A binder for TrbC, a type-F conjugative transfer system pilin assembly protein from Glaesserella parasuis, faced a mixed surface. Hydrophobic side chains, which are favorable to bury, lay beside charged groups and backbone amides, which are costly to bury without a partner. Changes to a 113-residue nanobody were tried against this site, each step being compared with the best design so far, called the reference. All structures and binding outcomes came from a computer model's assessment of predicted interfaces, not from measurement.

TrbC sequence: MSSSVYAKEFKATEPLNLSENEMAYFVSFSIPEQQIVTLIKAAERRNIPIYLNGLVKNDMGATAKAILYLAQKYDIKGVLVDPVRFQHYGINAVPALVKKCGDKFDLVVGNVDIDYALELIRTEGDCK

Starting nanobody: QVQLVESGGGLVQPGRSLRLSCAASGYTFRGNIVAWYRQAPGKQRELVASIDSDGDTDYADSVKGRFTISRDNGKNTVYLQMNSLKPEDTAVYYCNVNFGRYWGQGTQVTVSS

The predicted pose of the binder on its target:
């Protein structure tokens, strides 16, 4: 794999459109369809953006088709592709929930209910 | 908040051209994939064209050679040049950034004699 391609993808040090306070939910299409749809809808109900680490098959068309399929079948609105955000928060496993407050953030990893994850942050996190 | 506004649609005769624009506020197109979709009455929304941060493009087979997607990051705007329009191109056209949840109202393109 050529170094120029990786250099472009690794030159960004912060996600685009990073706010001082955000929540972010991280998923992968490696998660089974019924499960990922449940997770996406839970995040959508709470107005939490949902992120993928990269393109399906490294292909814009394949990615659009996968997301359109879910949108039509399950009425999801969409998911974002943002590998820089994964890198920024050190996301090594999905699903994962991040709550950022200023220069700090809390991270909950694992297939847990989003409300449970938010309660863990409220009781034990830095971004209560 | 993030808003996407499509414009440039209209009623045209077959064989004519239109240029669609997509402007964003509250969200930067620079560094992001932007795509045009369309939806005809009674049909599923379909991908028409996409452009990545490096300017690489992809097109649906039905529009290759006739449509050109381009971006102007300085104006935070993406364009779709549609040449040699056919009746089957009739649809509402939407832009979308990064496959995400932000959608505008779309712009109607009608190709009819």
């Amino acid at each position: 794999m050529s170094s120029s391609v990786y250099a472009k993808e690794f030159k960004a040090t912060e996600p685009l459109n990073l706010s001082e306070n955000e929540m972010a939910y991280f998923v992968s299409f490696s998660i089974p369809e019924q499960q990922i749809v449940t997770l996406i809808k839970a995040a959508e109900r709470r107005n939490i953006p949902i992120y993928l680490n990269g393109l399906v098959k490294n292909d814009m068309g394949a990615t659009a088709k996968a997301i359109l399929y879910l949108a039509q079948k399950y009425d999801i609105k969409g998911v974002l592709v943002d590998p820089v955000r994964f890198q920024h928060y050190g996301i090594n496993a999905v699903p994962a929930l991040v709550k950022k407050c200023g220069d700090k953030f809390d991270l909950v990893v694992g297939n847990v209910d989003i409300d449970y994850a938010l309660e863990l942050i409220r009781t034990e996190g830095d971004c209560k | 908040q993030v808003q996407l506004v499509e414009s440039g649609g209209g009623l045209v005769q077959p064989g004519r051209s239109l240029r669609l624009s997509c402007a964003a506020s509250g969200y930067t197109f620079r560094g992001n994939i932007v795509a045009w979709y369309r939806q005809a009455p009674g049909k599923q929304r379909e991908l028409v064209a996409s452009i990545d941060s490096d300017g690489d493009t992809d097109y649906a087979d039905s529009v290759k050679g006739r449509f050109t997607i381009s971006r102007d990051n300085g104006k935070n705007t993406v364009y779709l040049q549609m040449n040699s329009l056919k009746p089957e191109d009739t649809a509402v056209y939407y832009c979308n950034v990064n496959f995400g949840r932000y959608w505008g109202q779309g712009t109607q393109v009608t190709v009819s004699s």

Residues were numbered sequentially along each chain, not by an antibody scheme. In the starting model, the nanobody's CDR3 loop lay against the TrbC strand from Val79 to Val81, while its CDR2 loop and framework covered a helix bearing Met60, Ala64 and Leu68.

Step 1 was I51L+N98L. Ile51 in CDR2 only grazed the target's Met60, whereas Asn98 in CDR3 lay against TrbC Leu80 and Val81 and hydrogen-bonded to the Val81 backbone. The modelled interface deteriorated sharply, and no reliable binding arrangement emerged. Leucine cannot reproduce the hydrogen bonding of an asparagine side chain, a plausible cause, although the two changes were not separated.

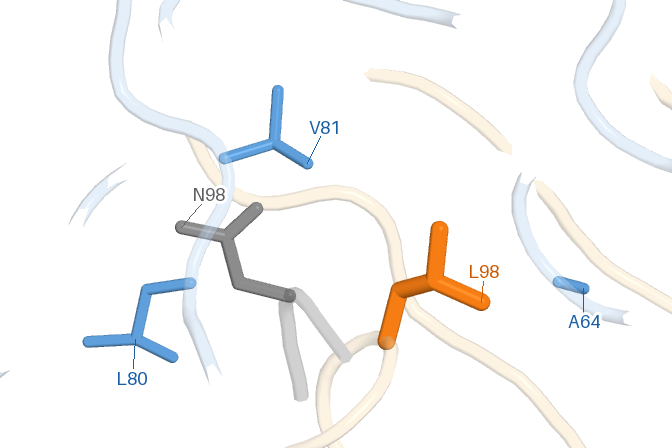
N98L is shown near TrbC Leu80 and Val81, with the old side chain in gray, the new one in orange and target residues in blue. Here and below, any dashes link polar atoms that lie close in one sampled model; the discussion ignores those that don't recur across predictions.

Step 2 combined R30L+S50P. In CDR1, Arg30 had brushed TrbC Leu16, and in CDR2, Ser50 had rested on Met60. The modelled interface improved, making this variant the reference. Leu30 had no persistent target contact, and Pro50 stayed on Met60. Elsewhere, the nanobody's Leu47 gained contact with Gly61, and its Thr28 lost a backbone hydrogen bond to Asn17. A rigid, nonpolar proline ring may have suited the methionine better than a hydroxyl did, but neither change could be credited alone.

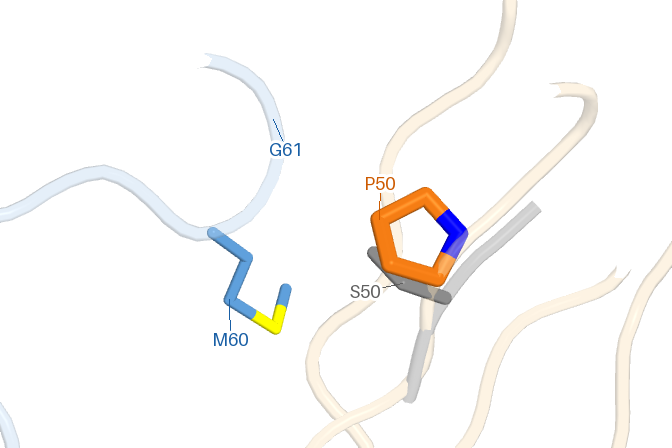
S50P is shown with TrbC Met60 and Gly61.

Step 3 introduced F99W in CDR3. Phe99 had sat among TrbC Leu55, Thr63, Ala64, Ile67 and Val81, its backbone hydrogen-bonded to that of Val79. With tryptophan, the modelled interface deteriorated. The larger ring also reached Met60 and Leu80, but the nanobody shifted and the backbone bond disappeared. Its Ile33, Arg45 and Asn98 lost packing against Leu55, Leu68 and Val81, respectively. The indole was probably too bulky to fit without displacing its neighbors.

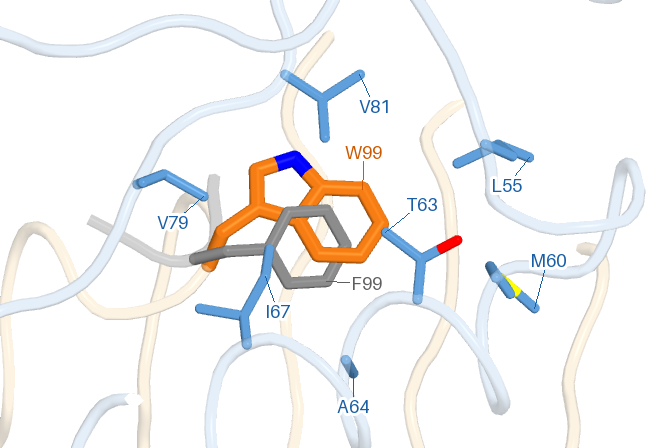
F99W is shown among TrbC Leu55, Met60, Thr63, Ala64, Ile67 and Val81.

In step 4, R101L replaced a CDR3 arginine that had hydrogen-bonded to TrbC Asn47 and leaned on both it and Lys77. An improvement in the modelled interface followed, and the change was carried forward. Leu101 nestled against Ile67, Ala71, Ile76 and Lys77 and formed a backbone hydrogen bond with Val79. Leucine likely filled a hydrophobic patch that arginine had missed, while removing a positive charge near the lysine. The nanobody also moved: its Ile33 exchanged Leu55 for Phe10, Gln44 hydrogen-bonded to Gln72, and Asp52 approached the like-charged Glu9. Its Arg45 and Leu47 left Leu68 and Gly61.

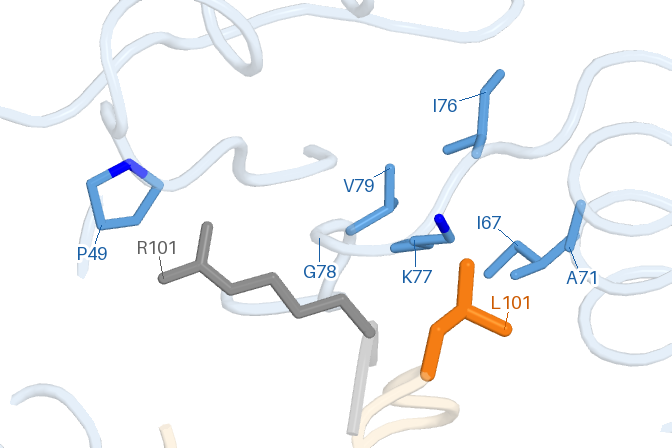
R101L is shown with TrbC Ile67, Ala71, Ile76, Lys77 and Val79.

Step 5 tested T57Q, at a CDR2 position that only skimmed TrbC Met60. The modelled interface was essentially unchanged, and the reference stood. Glutamine remained just as peripheral, which probably explained the indifference, although the nanobody's Gln44 lost its hydrogen bond to Gln72.

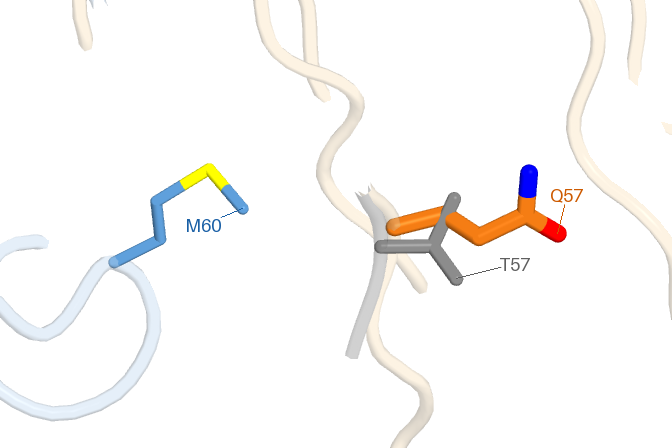
T57Q is shown beside TrbC Met60.

Step 6 made Y102W in CDR3, where the tyrosine had lain on TrbC Gly78 and hydrogen-bonded to its backbone. This left the modelled interface about level, so tyrosine was retained. Trp102 rested on the target's Leu80 instead, apparently trading one modest interaction for another.

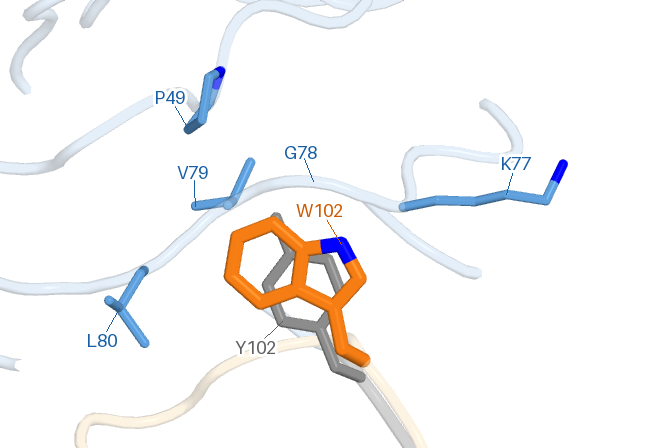
Y102W is shown near TrbC Gly78 and Leu80.

Step 7 paired T57F+L101D. Thr57 lay at the fringe of TrbC Met60, while Leu101 occupied the patch around Ile67, Ala71 and Ile76 and bonded to the Val79 backbone. The modelled interface deteriorated severely. Phe57 stayed marginal, Asp101 merely skirted Lys77, Gly78 and Val79, and the nanobody's Tyr102 lost its hold on Gly78. Aspartate was the likelier cause, since a carboxylate is costly to bury among nonpolar groups, but a contribution from Phe57 was not excluded.

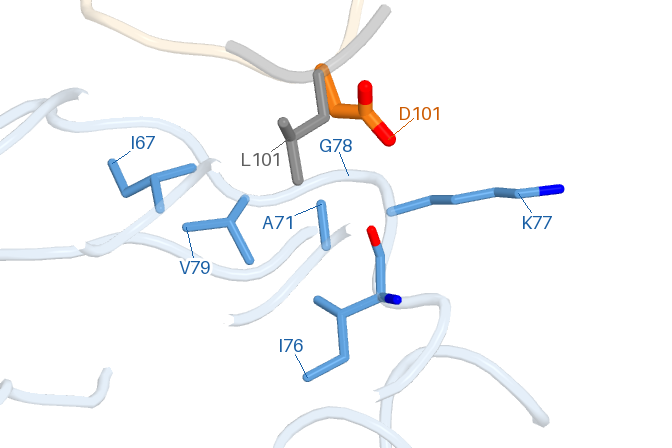
L101D is shown with TrbC Ile67, Ala71, Ile76, Lys77 and Val79.

Step 8, L101G, removed the side chain that had packed against TrbC Ile67, Ala71, Ile76 and Lys77. Here the modelled interface deteriorated. Glycine made only glancing contact with Lys77 and Val79, and the backbone bond was lost. The nanobody's Asn98 also lost packing on Val81, and its Tyr102 left Gly78. The leucine therefore seemed both to fill the patch and to steady the surrounding loop.

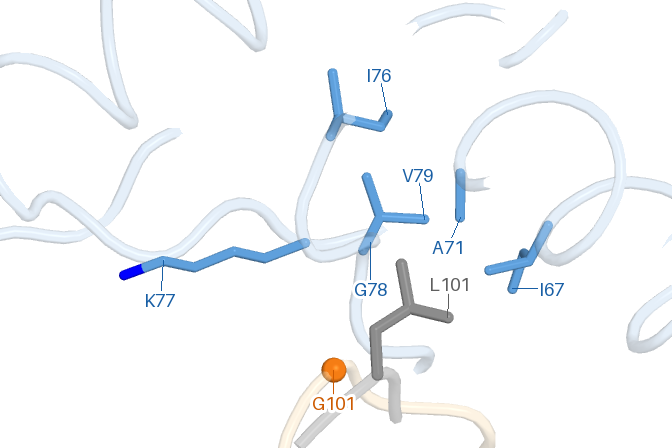
L101G is shown with TrbC Ile67, Ala71, Ile76, Lys77 and Val79.

Step 9 was G31V+N98M. Gly31 in CDR1 had shared a backbone hydrogen bond with TrbC Lys11. Asn98 had contacted Phe10, Leu80 and Val81, bonding to the Val81 backbone through both its main chain and its side chain. A steep deterioration of the modelled interface resulted, with no dependable placement of the nanobody. Methionine lacks the asparagine's amide, and valine restricts backbone conformations open to glycine, so either could have been responsible.

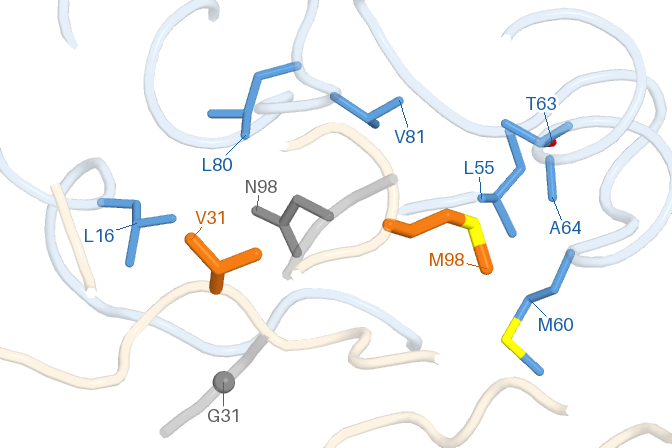
N98M and G31V are shown with the variant laid onto the earlier design's pose, along with TrbC Leu16, Leu80 and Val81.

Step 10 applied P50I+T57S in CDR2, where Pro50 pressed on TrbC Met60 and Thr57 scarcely reached it. The modelled interface deteriorated greatly. The nanobody shifted, with Ile50 moving to Ala64 and Ser57 making no lasting contact. Its Gly31, Ile33 and Gln44 lost their interactions with Lys11, Phe10 and Gln72, respectively. Because position 57 had tolerated glutamine, suspicion fell mainly on isoleucine, whose branched bulk may not have fitted where the smaller serine and proline had.

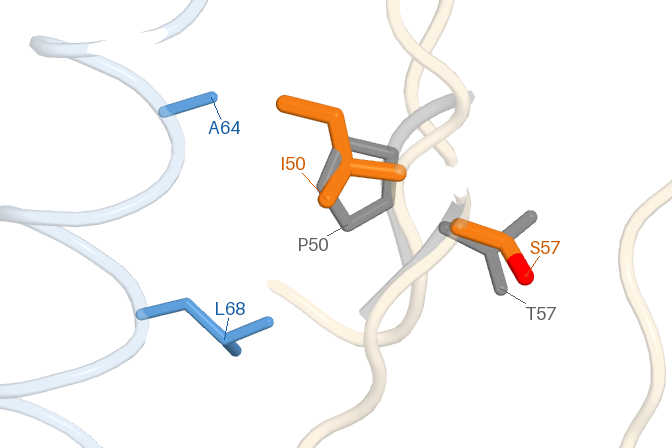
P50I and T57S are shown with the old binder laid onto the new pose, near TrbC Ala64 and Leu68.

Step 11, Y102V, replaced the tyrosine that covered TrbC Gly78 and bonded to its backbone. Little difference appeared in the modelled interface, and the reference was kept. Val102 only brushed Lys77, and the neighboring Leu101 lost its backbone bond to the target's Val79. With both tryptophan and valine tolerated, this side chain seemed to matter little.

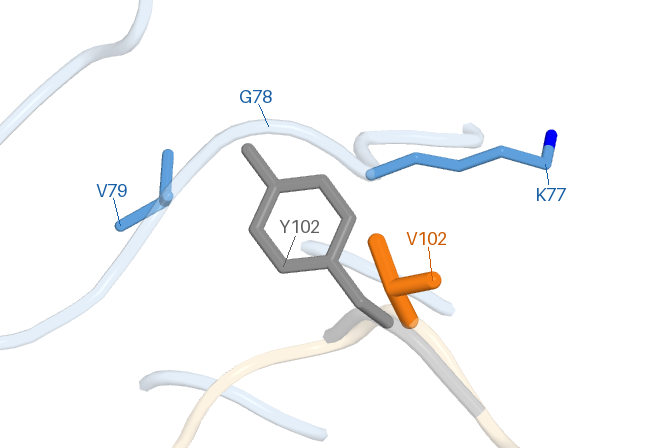
Y102V is shown with TrbC Lys77, Gly78 and Val79.

Step 12 joined D52S+F99E. Asp52 in CDR2 had touched TrbC Met60 and the similarly charged Glu9, while Phe99 had lain against Leu55, Met60, Thr63, Ala64 and Val81. The modelled interface deteriorated drastically, leaving no credible model of the complex. Placing glutamate in that largely nonpolar pocket was the probable cause, though the effect of Ser52 remained unknown.

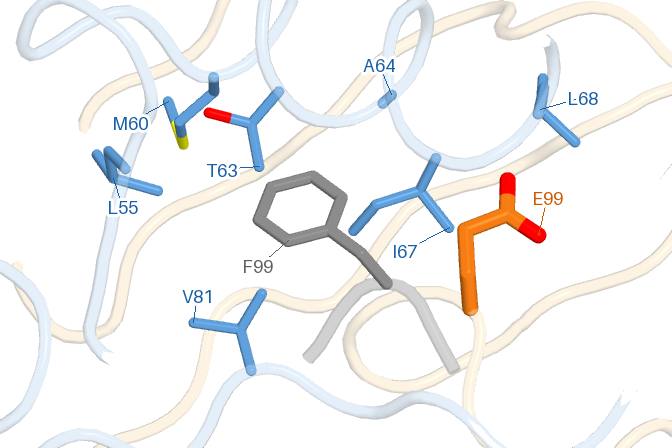
F99E is shown with the variant laid onto the earlier design's pose, among TrbC Leu55, Met60, Thr63, Ala64 and Val81.

Step 13 comprised T28H+N98H. Thr28 in CDR1 had lightly touched TrbC Leu16, and Asn98 had been bonded to the Val81 backbone beside Phe10 and Leu80. The deterioration of the modelled interface was large. His28 found no steady partner, and His98 retained only Leu80. The nanobody shifted, breaking the bonds from its Gly31 to Lys11 and its Gln44 to Gln72. Histidine, though polar, may have lacked the shape needed to pair with the strand. Every replacement of Asn98 had fared badly, but always alongside another change.

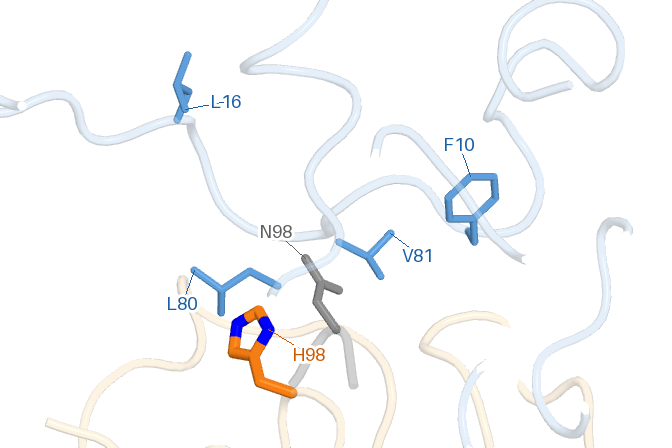
N98H is shown with TrbC Phe10, Leu16, Leu80 and Val81.

Step 14, D52R, reversed the charge of the aspartate lying against TrbC Glu9 and Met60. The modelled interface deteriorated markedly. Arg52 touched Met60 but formed no salt bridge with Glu9. The nanobody's Gly31 lost its bond to Lys11, and its Ile33 came away from Phe10 and Met60. The long side chain may have disturbed CDR1 packing, outweighing any relief of charge repulsion.

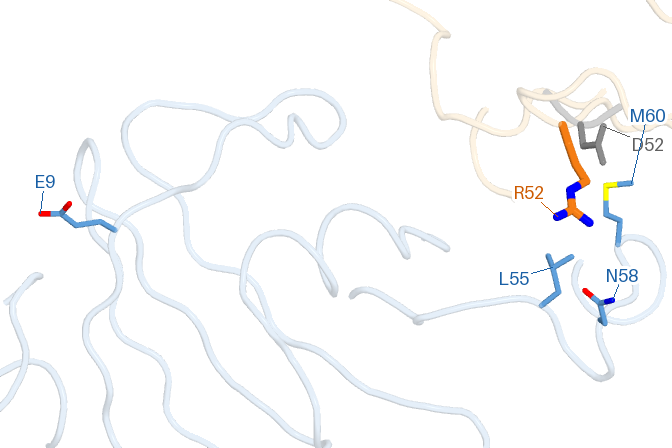
D52R is shown with TrbC Glu9 and Met60.

Step 15 was Y27W+G100S. Tyr27 in CDR1 had no consistent target contact, and Gly100 in CDR3 only grazed TrbC Val79 and Leu80. The modelled interface improved, and both changes were adopted. Trp27 settled on Leu16, while Ser100 remained marginal and the nanobody's Asn98 lost contact with Leu80. Covering the leucine with a broad indole was a plausible source of the gain, although serine might also have stiffened CDR3.

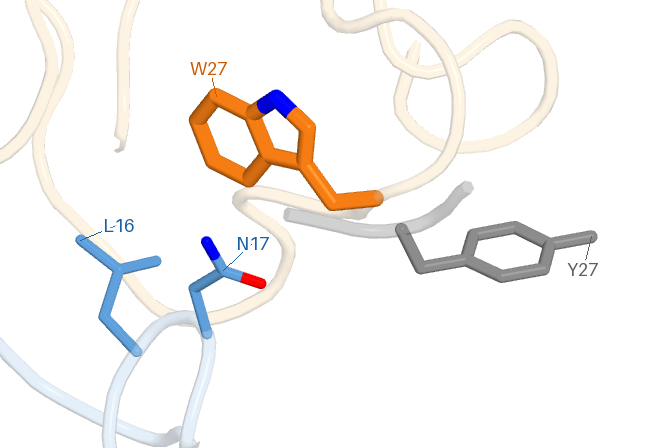
Y27W is shown with the old binder laid onto the new pose, near TrbC Leu16 and Asn17.

That variant was the best overall and carried Y27W+R30L+S50P+G100S+R101L. Its modelled interface was greatly improved over the start and was predicted with confidence.

Final nanobody: QVQLVESGGGLVQPGRSLRLSCAASGWTFLGNIVAWYRQAPGKQRELVAPIDSDGDTDYADSVKGRFTISRDNGKNTVYLQMNSLKPEDTAVYYCNVNFSLYWGQGTQVTVSS

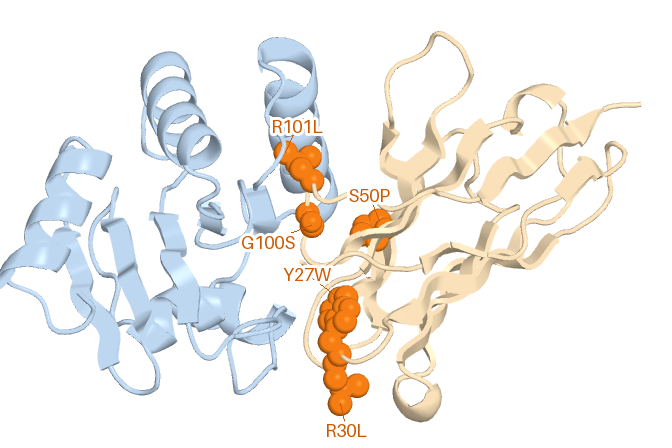
The whole final complex is shown with TrbC in pale blue, the nanobody in pale orange and side chains that differ from the start as orange spheres.

The predictions favored a CDR3 that combined hydrophobic packing with hydrogen bonds to the TrbC strand. Nanobody position 101 called for a nonpolar side chain such as leucine against Ile67, Ala71 and Ile76, and position 99 for phenylalanine rather than a larger ring in the pocket around Leu55, Met60 and Val81. On evidence from paired changes only, the predictions also favored asparagine at 98 for the Val81 backbone, glycine at 31 beside Lys11, a compact residue at 50 on Met60, and tryptophan at 27 on Leu16. Position 102 was permissive, and 57 accepted glutamine. The features to avoid were charge at 101 and probably at 99, an emptied position 101, and arginine at 52, where a nearby opposite charge did not ensure better predicted binding.